Mutating a minibinder against a YejG-like protein

A cysteine sits in the middle of a helical patch on this target, a YejG-like protein from Enterobacterales, with small side chains to one side and a lysine and an arginine to the other. A 94-residue minibinder started with two of its helices across that patch. All structures and binding outcomes here came from computer prediction, and none was measured.

Target: MLNTLQNSVVHRLPQSYRWCTGHVGLALEPLALNRLNSDDDLIGLRLLSHNGAGAWEIMQKIEATLAEIQLMCSVVEWEGEPCLFVHRADESATTCRLKNFGVGIAEPFLSERPARL

Starting binder: DREAALAEFFRREFVEFFANMYARFRGSSDPETRRFIVDYQLDYLRDMEGVMARLSGGPAVDPAKIEELFAMLREIARTGDEALMAEALRLVQQ

This is the structural model for those sequences.
């Protein structure tokens, strides 16, 4: 059976974030773009393929697939849209999981890197 | 043991992902669609390398297999060779 996440597309937000009080799902604050990355920083994903209540449903399903493999994540409203936040340390596991469900990641990486030259 | 559970999970997902991509590759005669599938597989392998770098209990997938798959996929991207894609799937399933 085809899963309901197929053909969904997400975009990686350009900044890193942290929870203002250390409590997951509370207010976020963006981190300066020029500071060194930390494994504890949060990476944000925004849904491009759906809007409104449908967007919340899709993002919450994505959150559930990550929770199944015990990744710490949360969907919260950011700038009027549901966004998923995970730790930078879990970025690769998150993208593997999403690709396995057929979820596209539409962030063009600014620094070009040859995959294996 | 969380690390061992993640390694086993991603080992199984790796096989499932490539099986799905092979089916989509065979099911399309459009060269642009076939090229997209190969690029998607290459991106997945890079993500899997990142997963393996984070697992302290050992790699989810044999690194030598990953290197061989990169080489095969680059050739498939150049040639569209369906037989070589079938070989790649067989390697994944070992």
């Amino acid at each position: 059976m085809l899963n309901t996440l197929q053909n969904s597309v997400v975009h990686r937000l350009p900044q890193s974030y942290r929870w203002c009080t250390g409590h997951v799902g509370l207010a976020l604050e963006p981190l300066a773009l020029n500071r060194l990355n930390s494994d504890d920083d949060l990476i944000g994903l925004r849904l491009l393929s759906h809007n409104g209540a449908g967007a919340w449903e899709i993002m919450q399903k994505i959150e559930a697939t990550l929770a199944e493999i015990q990744l710490m994540c949360s969907v919260v409203e950011w700038e009027g849209e549901p966004c998923l936040f995970v730790h930078r340390a879990d970025e690769s596991a998150t993208t593997c999981r999403l690709k396995n469900f057929g979820v596209g990641i539409a962030e063009p990486f600014l620094s070009e890197r040859p995959a294996r030259l | 043991d969380r690390e061992a559970a993640l390694a086993e999970f991603f080992r199984r997902e790796f096989v499932e992902f490539f099986a799905n991509m092979y089916a989509r590759f065979r099911g399309s005669s459009d060269p642009e669609t076939r090229r997209f599938i190969v690029d998607y597989q290459l991106d997945y392998l890079r993500d899997m390398e990142g997963v393996m770098a984070r697992l302290s209990g050992g790699p989810a997938v044999d690194p030598a297999k990953i290197e061989e798959l990169f080489a095969m996929l680059r050739e498939i991207a150049r040639t569209g060779d369906e037989a070589l894609m079938a070989e790649a799937l067989r390697l994944v399933q070992q």

The cysteine is the target's C96. Mutations always refer to the binder, and the residues they touch belong to the target. Each mutant was made from the running best and compared with it.

F10L+M48E changed both helices. F10 had rested against the target's I69, A93 and C96, and M48 against C96. The pair was computed to be strongly unfavorable, and no reliable complex emerged. A smaller leucine and a charged glutamate probably made a poor cover for this nonpolar spot.

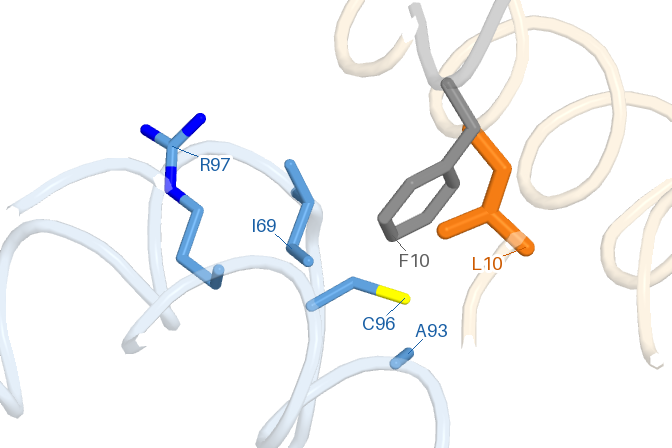
F10L near target I69, A93, C96 and R97, with the old side chain gray, the new one orange and target residues blue. The close-ups each come from a single predicted structure, whose polar contacts are dashed; the text counts only contacts that most of the models share.

F10Y+Y44D added a hydroxyl to that same phenylalanine and replaced Y44, which lay against C96 and K99. It was predicted to impair binding severely, leaving the pose uncertain. Aspartate might seem a match for lysine, but it could hardly replace the ring's cover over C96. The added hydroxyl may also have cost something.

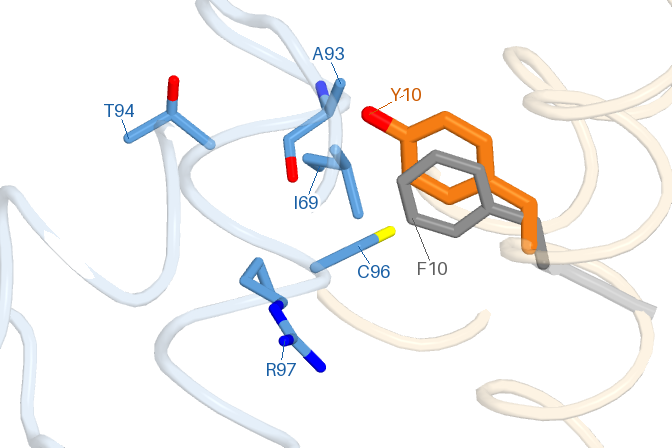
F10Y, laid onto the earlier pose, near target I69, A93, C96 and R97.

In R2A+Y44I, the binder gave up an arginine hydrogen-bonded to the backbone of Q70, along with the ring over C96 and K99. The combination was predicted to be very damaging, with no dependable placement. Isoleucine is nonpolar but shorter than tyrosine, so lost reach could explain this, as could the missing hydrogen bond.

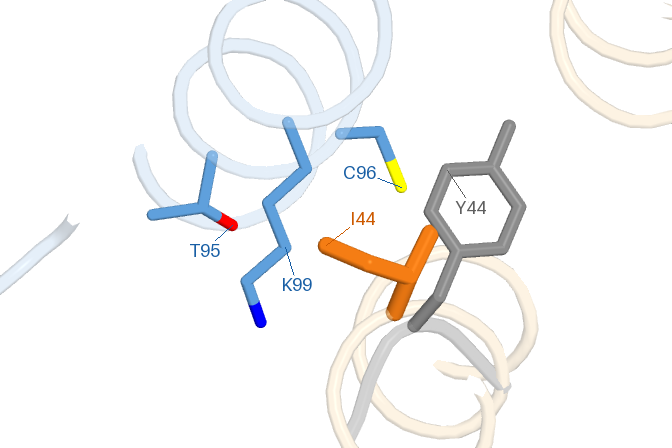
Y44I, laid onto the earlier pose, near target T95, C96 and K99.

E13Q+D47Y removed two acids. E13 had touched N100 and formed a salt bridge with R97, while D47 had hydrogen-bonded to T95 and paired with K99. This was computed to be highly unfavorable, and the binder found no convincing position. Tyrosine may have been too bulky beside T95, though the loss of charge pairing could have contributed.

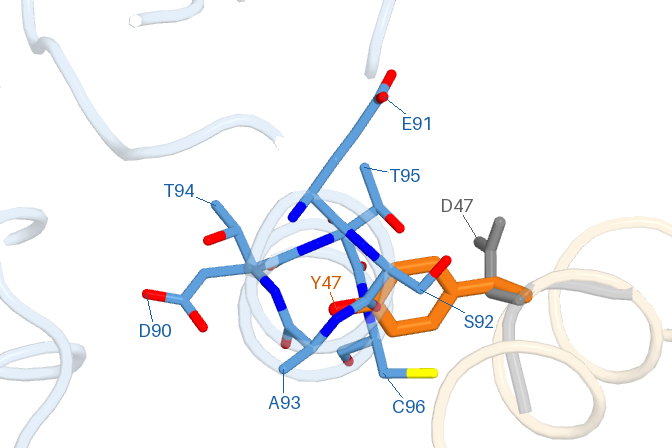
D47Y, laid onto the earlier pose, near target S92, A93, T95 and C96.

Next came E13T+M48R, replacing the partner of R97 and the methionine on C96. The prediction was that it impaired binding, and the pose was unreliable. Removing an acid and adding a base plausibly suited neither the nonpolar cysteine nor its positively charged neighbors.

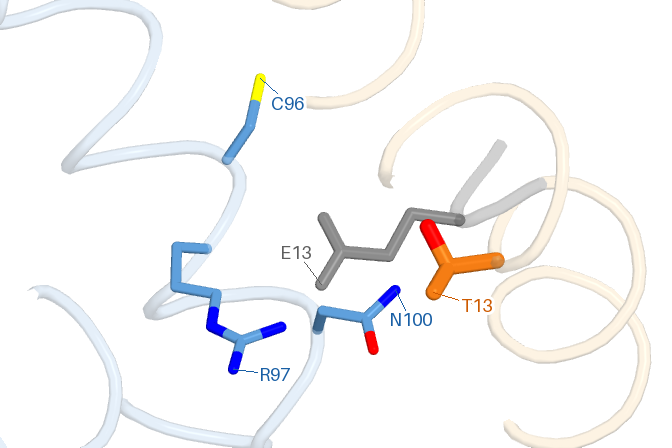
E13T near target C96, R97 and N100.

D47Y+V51Y put tyrosines on successive turns of the second helix, where D47 had met T95 and K99 and V51 had met S92 and A93. It was predicted to be severely damaging and gave no trustworthy complex. Small target side chains let a helix approach closely, which probably left little room for two rings.

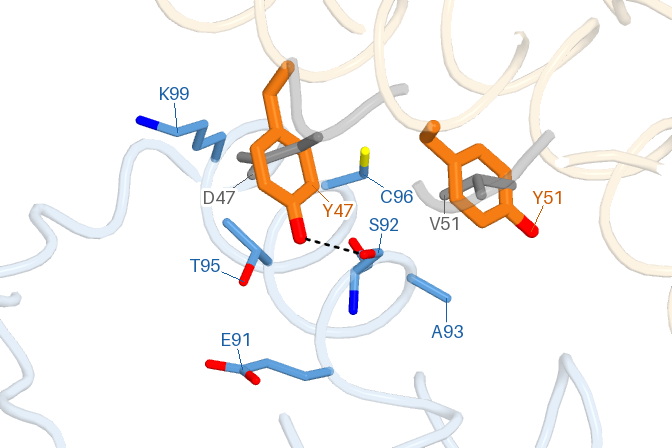
D47Y and V51Y near target S92, A93, T95, C96 and K99.

G50I added a side chain to the second helix where glycine had only grazed S92. This single mutation was predicted to improve binding greatly and became the running best. I50 settled against S92, and the binder's D47 gained contact and a hydrogen bond with the same serine. Isoleucine likely filled a gap, and replacing a flexible glycine may also have steadied the helix.

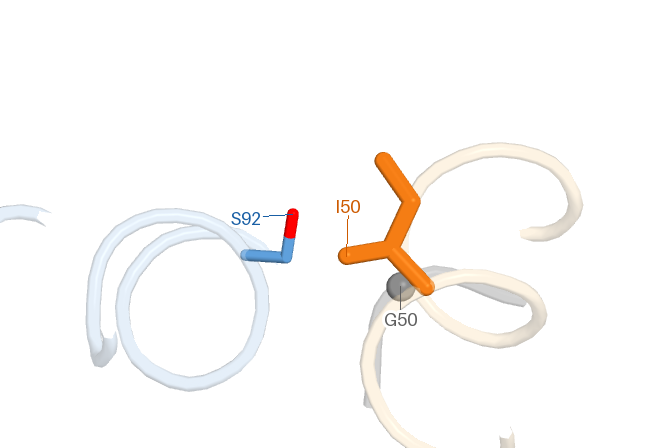
G50I beside target S92.

F17L+D39Y altered a phenylalanine lying on K99 and N100, plus the binder's own D39, which had no lasting contact. It was predicted to be tolerated, with no clear change, and was not kept. L17 touched only N100, Y39 stayed off the target, and the binder's Y40 lost a hydrogen bond to the backbone of V103. A ring at 17 seemed dispensable in this pairing.

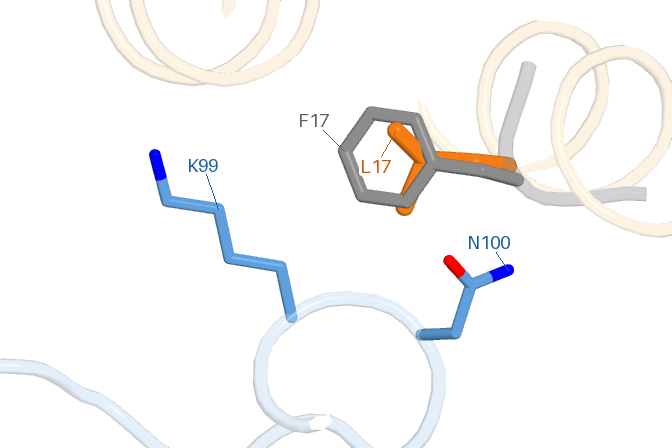
F17L near target K99 and N100.

In L6Q+M52Q, glutamines replaced a leucine that now only brushed I69 and a methionine with no steady target partner. The result was computed to be unfavorable. Q6 lay against I69 and hydrogen-bonded to its backbone, Q52 made no contact, the pose shifted, and Y40 again lost its bond to V103. The new hydrogen bond apparently did not repay the rearrangement or the loss of two nonpolar side chains.

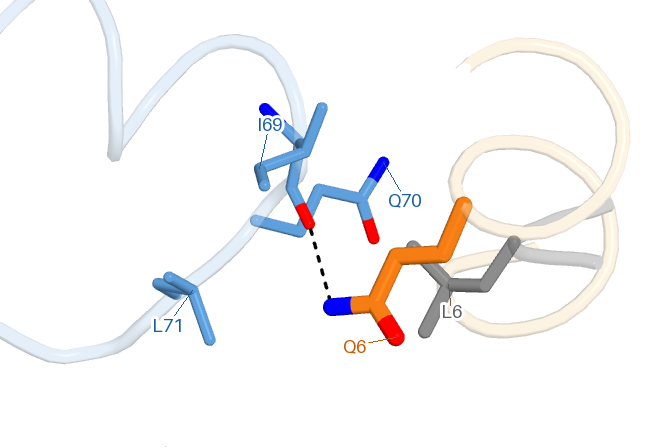
L6Q near target I69, Q70 and L71.

Y40E+E75R swapped out the tyrosine that leaned on K99 and bonded to the V103 backbone, and reversed a charge on the third helix, clear of the target. The pair was predicted to be advantageous, and both mutations were carried forward. E40 formed a salt bridge with K99, while R75 made no steady contact. That charge pairing is the likelier explanation, although neither mutation was tested alone.

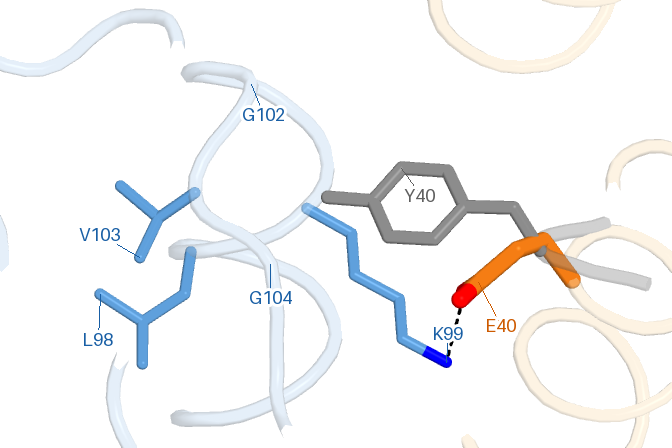
Y40E near target K99, G102 and V103.

I50P+L89I changed the isoleucine on S92 and a fourth-helix leucine that did not engage the target. Binding was predicted to be badly impaired, with no settled pose. Proline lacks the backbone hydrogen that a helix needs, so it probably distorted the stretch facing S92.

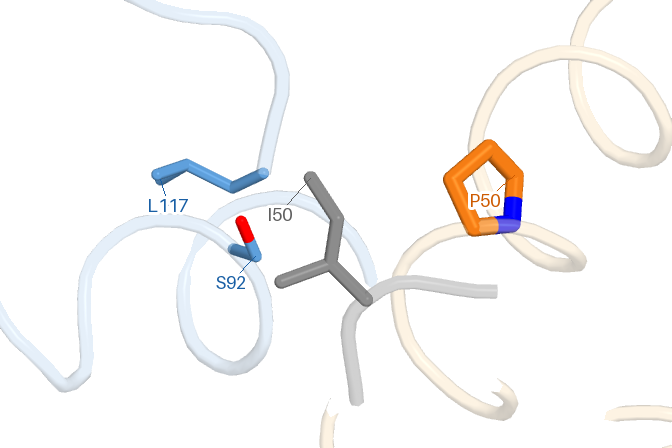
I50P near target S92 and L117.

Y44H+D47E made two chemically modest changes. By then Y44 covered C96, K99 and N100 and hydrogen-bonded to N100, while D47 touched T95, bonded to S92 and paired with R113. The mutant was computed to be strongly unfavorable and could not be placed reliably. Histidine may have fallen short of N100, or the longer glutamate may have overshot S92, despite keeping the charge.

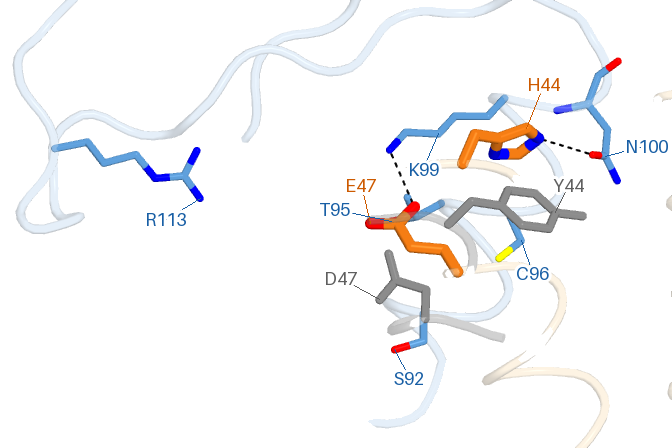
Y44H and D47E near target S92, T95, C96, K99, N100 and R113.

I50F, on its own, exchanged the branched side chain against S92 for a ring. It was predicted to impair binding. F50 made only glancing contact with the serine, suggesting that this spot needed a compact shape more than extra nonpolar bulk.

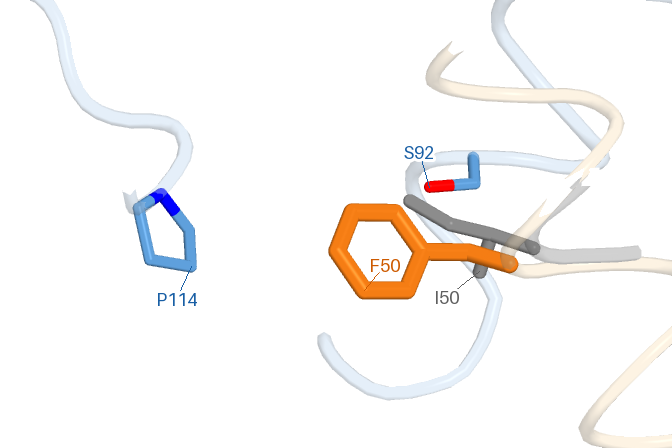
I50F near target S92 and P114.

A5V enlarged a first-helix alanine that had no consistent target contact. The mutation was computed to be neutral and was left behind. Valine made no steady contact either, which probably explains the lack of effect.

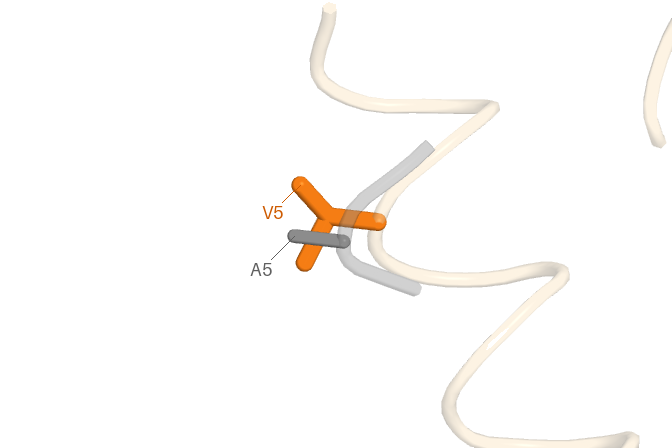
A5V, with no target residue close enough to draw.

E40G+R54V replaced the glutamate paired with K99 and an arginine that touched the target's A89 and paired with the target's D39. This was predicted to be highly damaging, and no credible pose remained. Salt bridges at both ends of the second helix's contact strip were removed together, and glycine may also have loosened the helix.

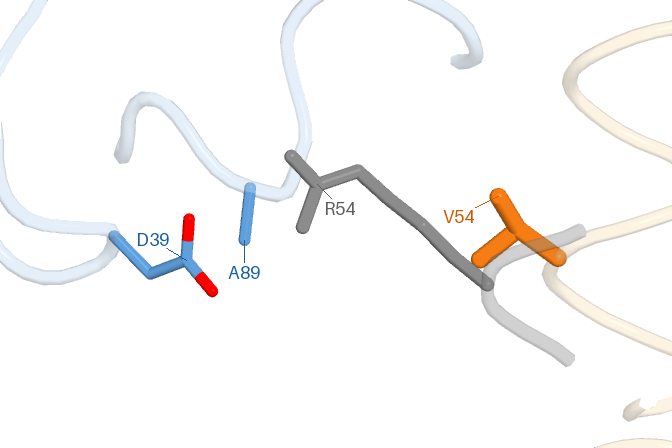
R54V near target D39 and A89.

F17Y+M48N made two residues more polar, one then resting on K99 and the other on C96. The change was computed to be unfavorable. Y17 stayed on K99, but N48 scarcely reached C96. The binder's F10 gained contact with A93 and C96, while E13 lost its bonds to R97 and N100, and D47 its salt bridge to R113. Poorer cover of the cysteine would fit all the mutants at 48, though each carried a second mutation.

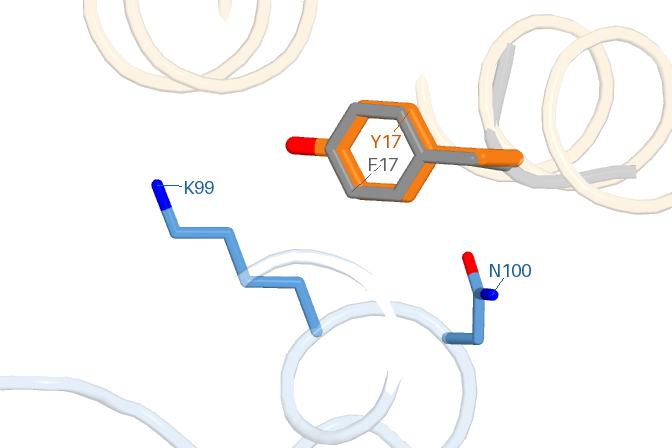
F17Y near target K99 and N100.

D47N+G57P neutralized the aspartate that met S92, T95 and R113, and put proline in place of a loop glycine that was off the interface. Together they were predicted to improve binding, giving a new running best. N47 kept the S92 hydrogen bond and the T95 contact without the salt bridge, and P57 stayed off the target. On the first helix, R2 traded its bond to Q70 for a salt bridge with D90, A5 reached Q70 and F9 reached C96, while E13 lost its R97 salt bridge and its packing against N100. Size and hydrogen bonding may have mattered more than charge at 47, but a stiffer loop could also explain the gain.

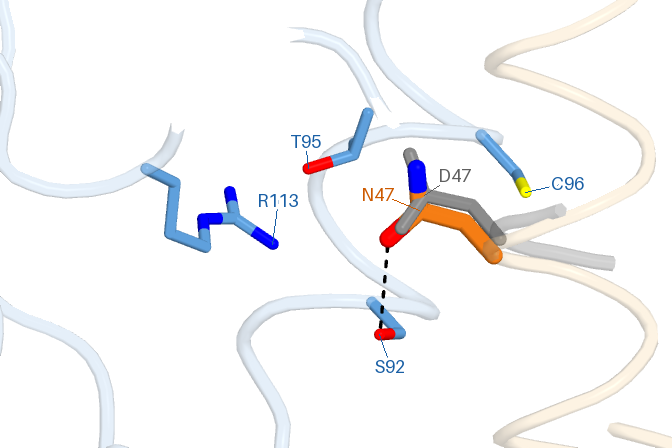
D47N near target S92, T95, C96 and R113.

N20R+D39L changed two binder residues that had no steady hold on the target. It was predicted to be tolerated without a clear gain, and was not adopted. R20 lay against N100 and hydrogen-bonded to the backbones of K99 and N100, and L39 reached L117. The contacts do not explain why these additions brought no benefit.

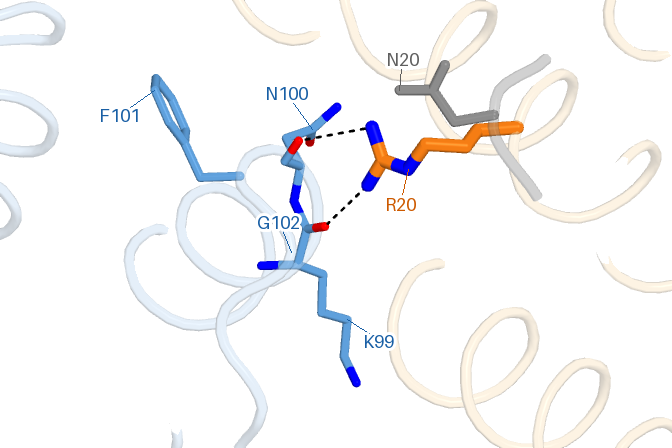
N20R near target K99, N100, F101 and G102.

E3A+F36Y also involved residues without lasting target contacts, one on each interface helix. Predicted binding was essentially unchanged, so the running best stood. Neither new side chain engaged the target, which was probably why they mattered so little.

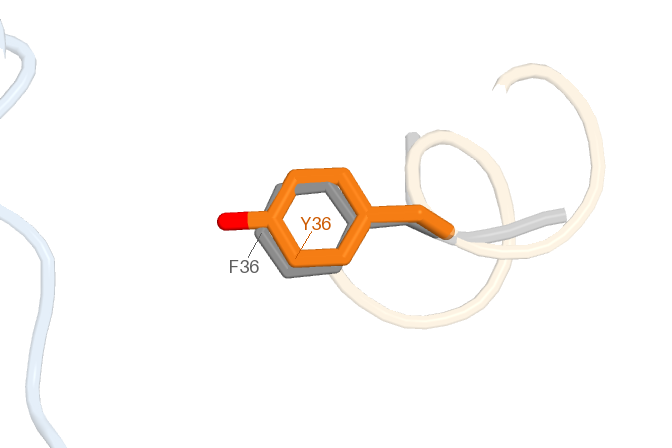
F36Y, with no target residue close enough to draw.

The best design overall carried Y40E+D47N+G50I+G57P+E75R. It had a confidently modelled interface and was predicted to bind far better than the start.

Final binder: DREAALAEFFRREFVEFFANMYARFRGSSDPETRRFIVDEQLDYLRNMEIVMARLSPGPAVDPAKIEELFAMLRRIARTGDEALMAEALRLVQQ

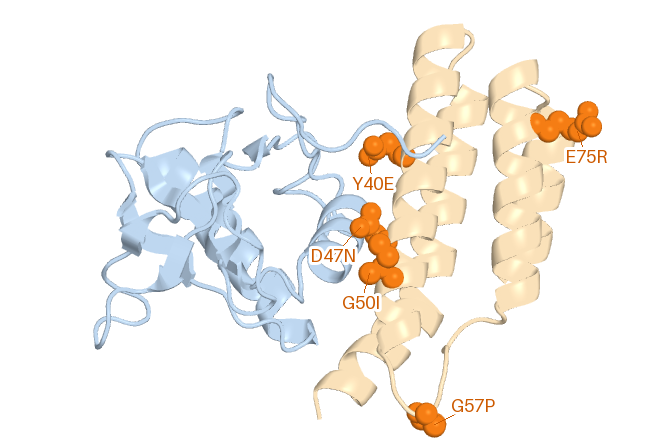
The final complex, with the target pale blue, the binder pale orange and side chains that differ from the start as orange spheres.

The predictions favored nonpolar cover around the target's C96, supplied by the binder's F9, F10 and Y44. Every mutant that replaced F10, Y44 or M48 fared worse, though always with a second mutation present. Against the target's S92, A93 and T95, they favored compact side chains: isoleucine at binder position 50, which gave the clearest single gain, valine at 51, and a short hydrogen-bonding residue such as asparagine at 47.

Around that center, the favored design matched opposite charges, with the binder's E40 and D43 at the target's K99, E49 at R116, R54 at D39 and R2 at D90. The predictions argued against charged or polar replacements at 48, rings at 47, 50 or 51, and proline within the second helix. Extra contacts at the rim did not by themselves improve predicted binding.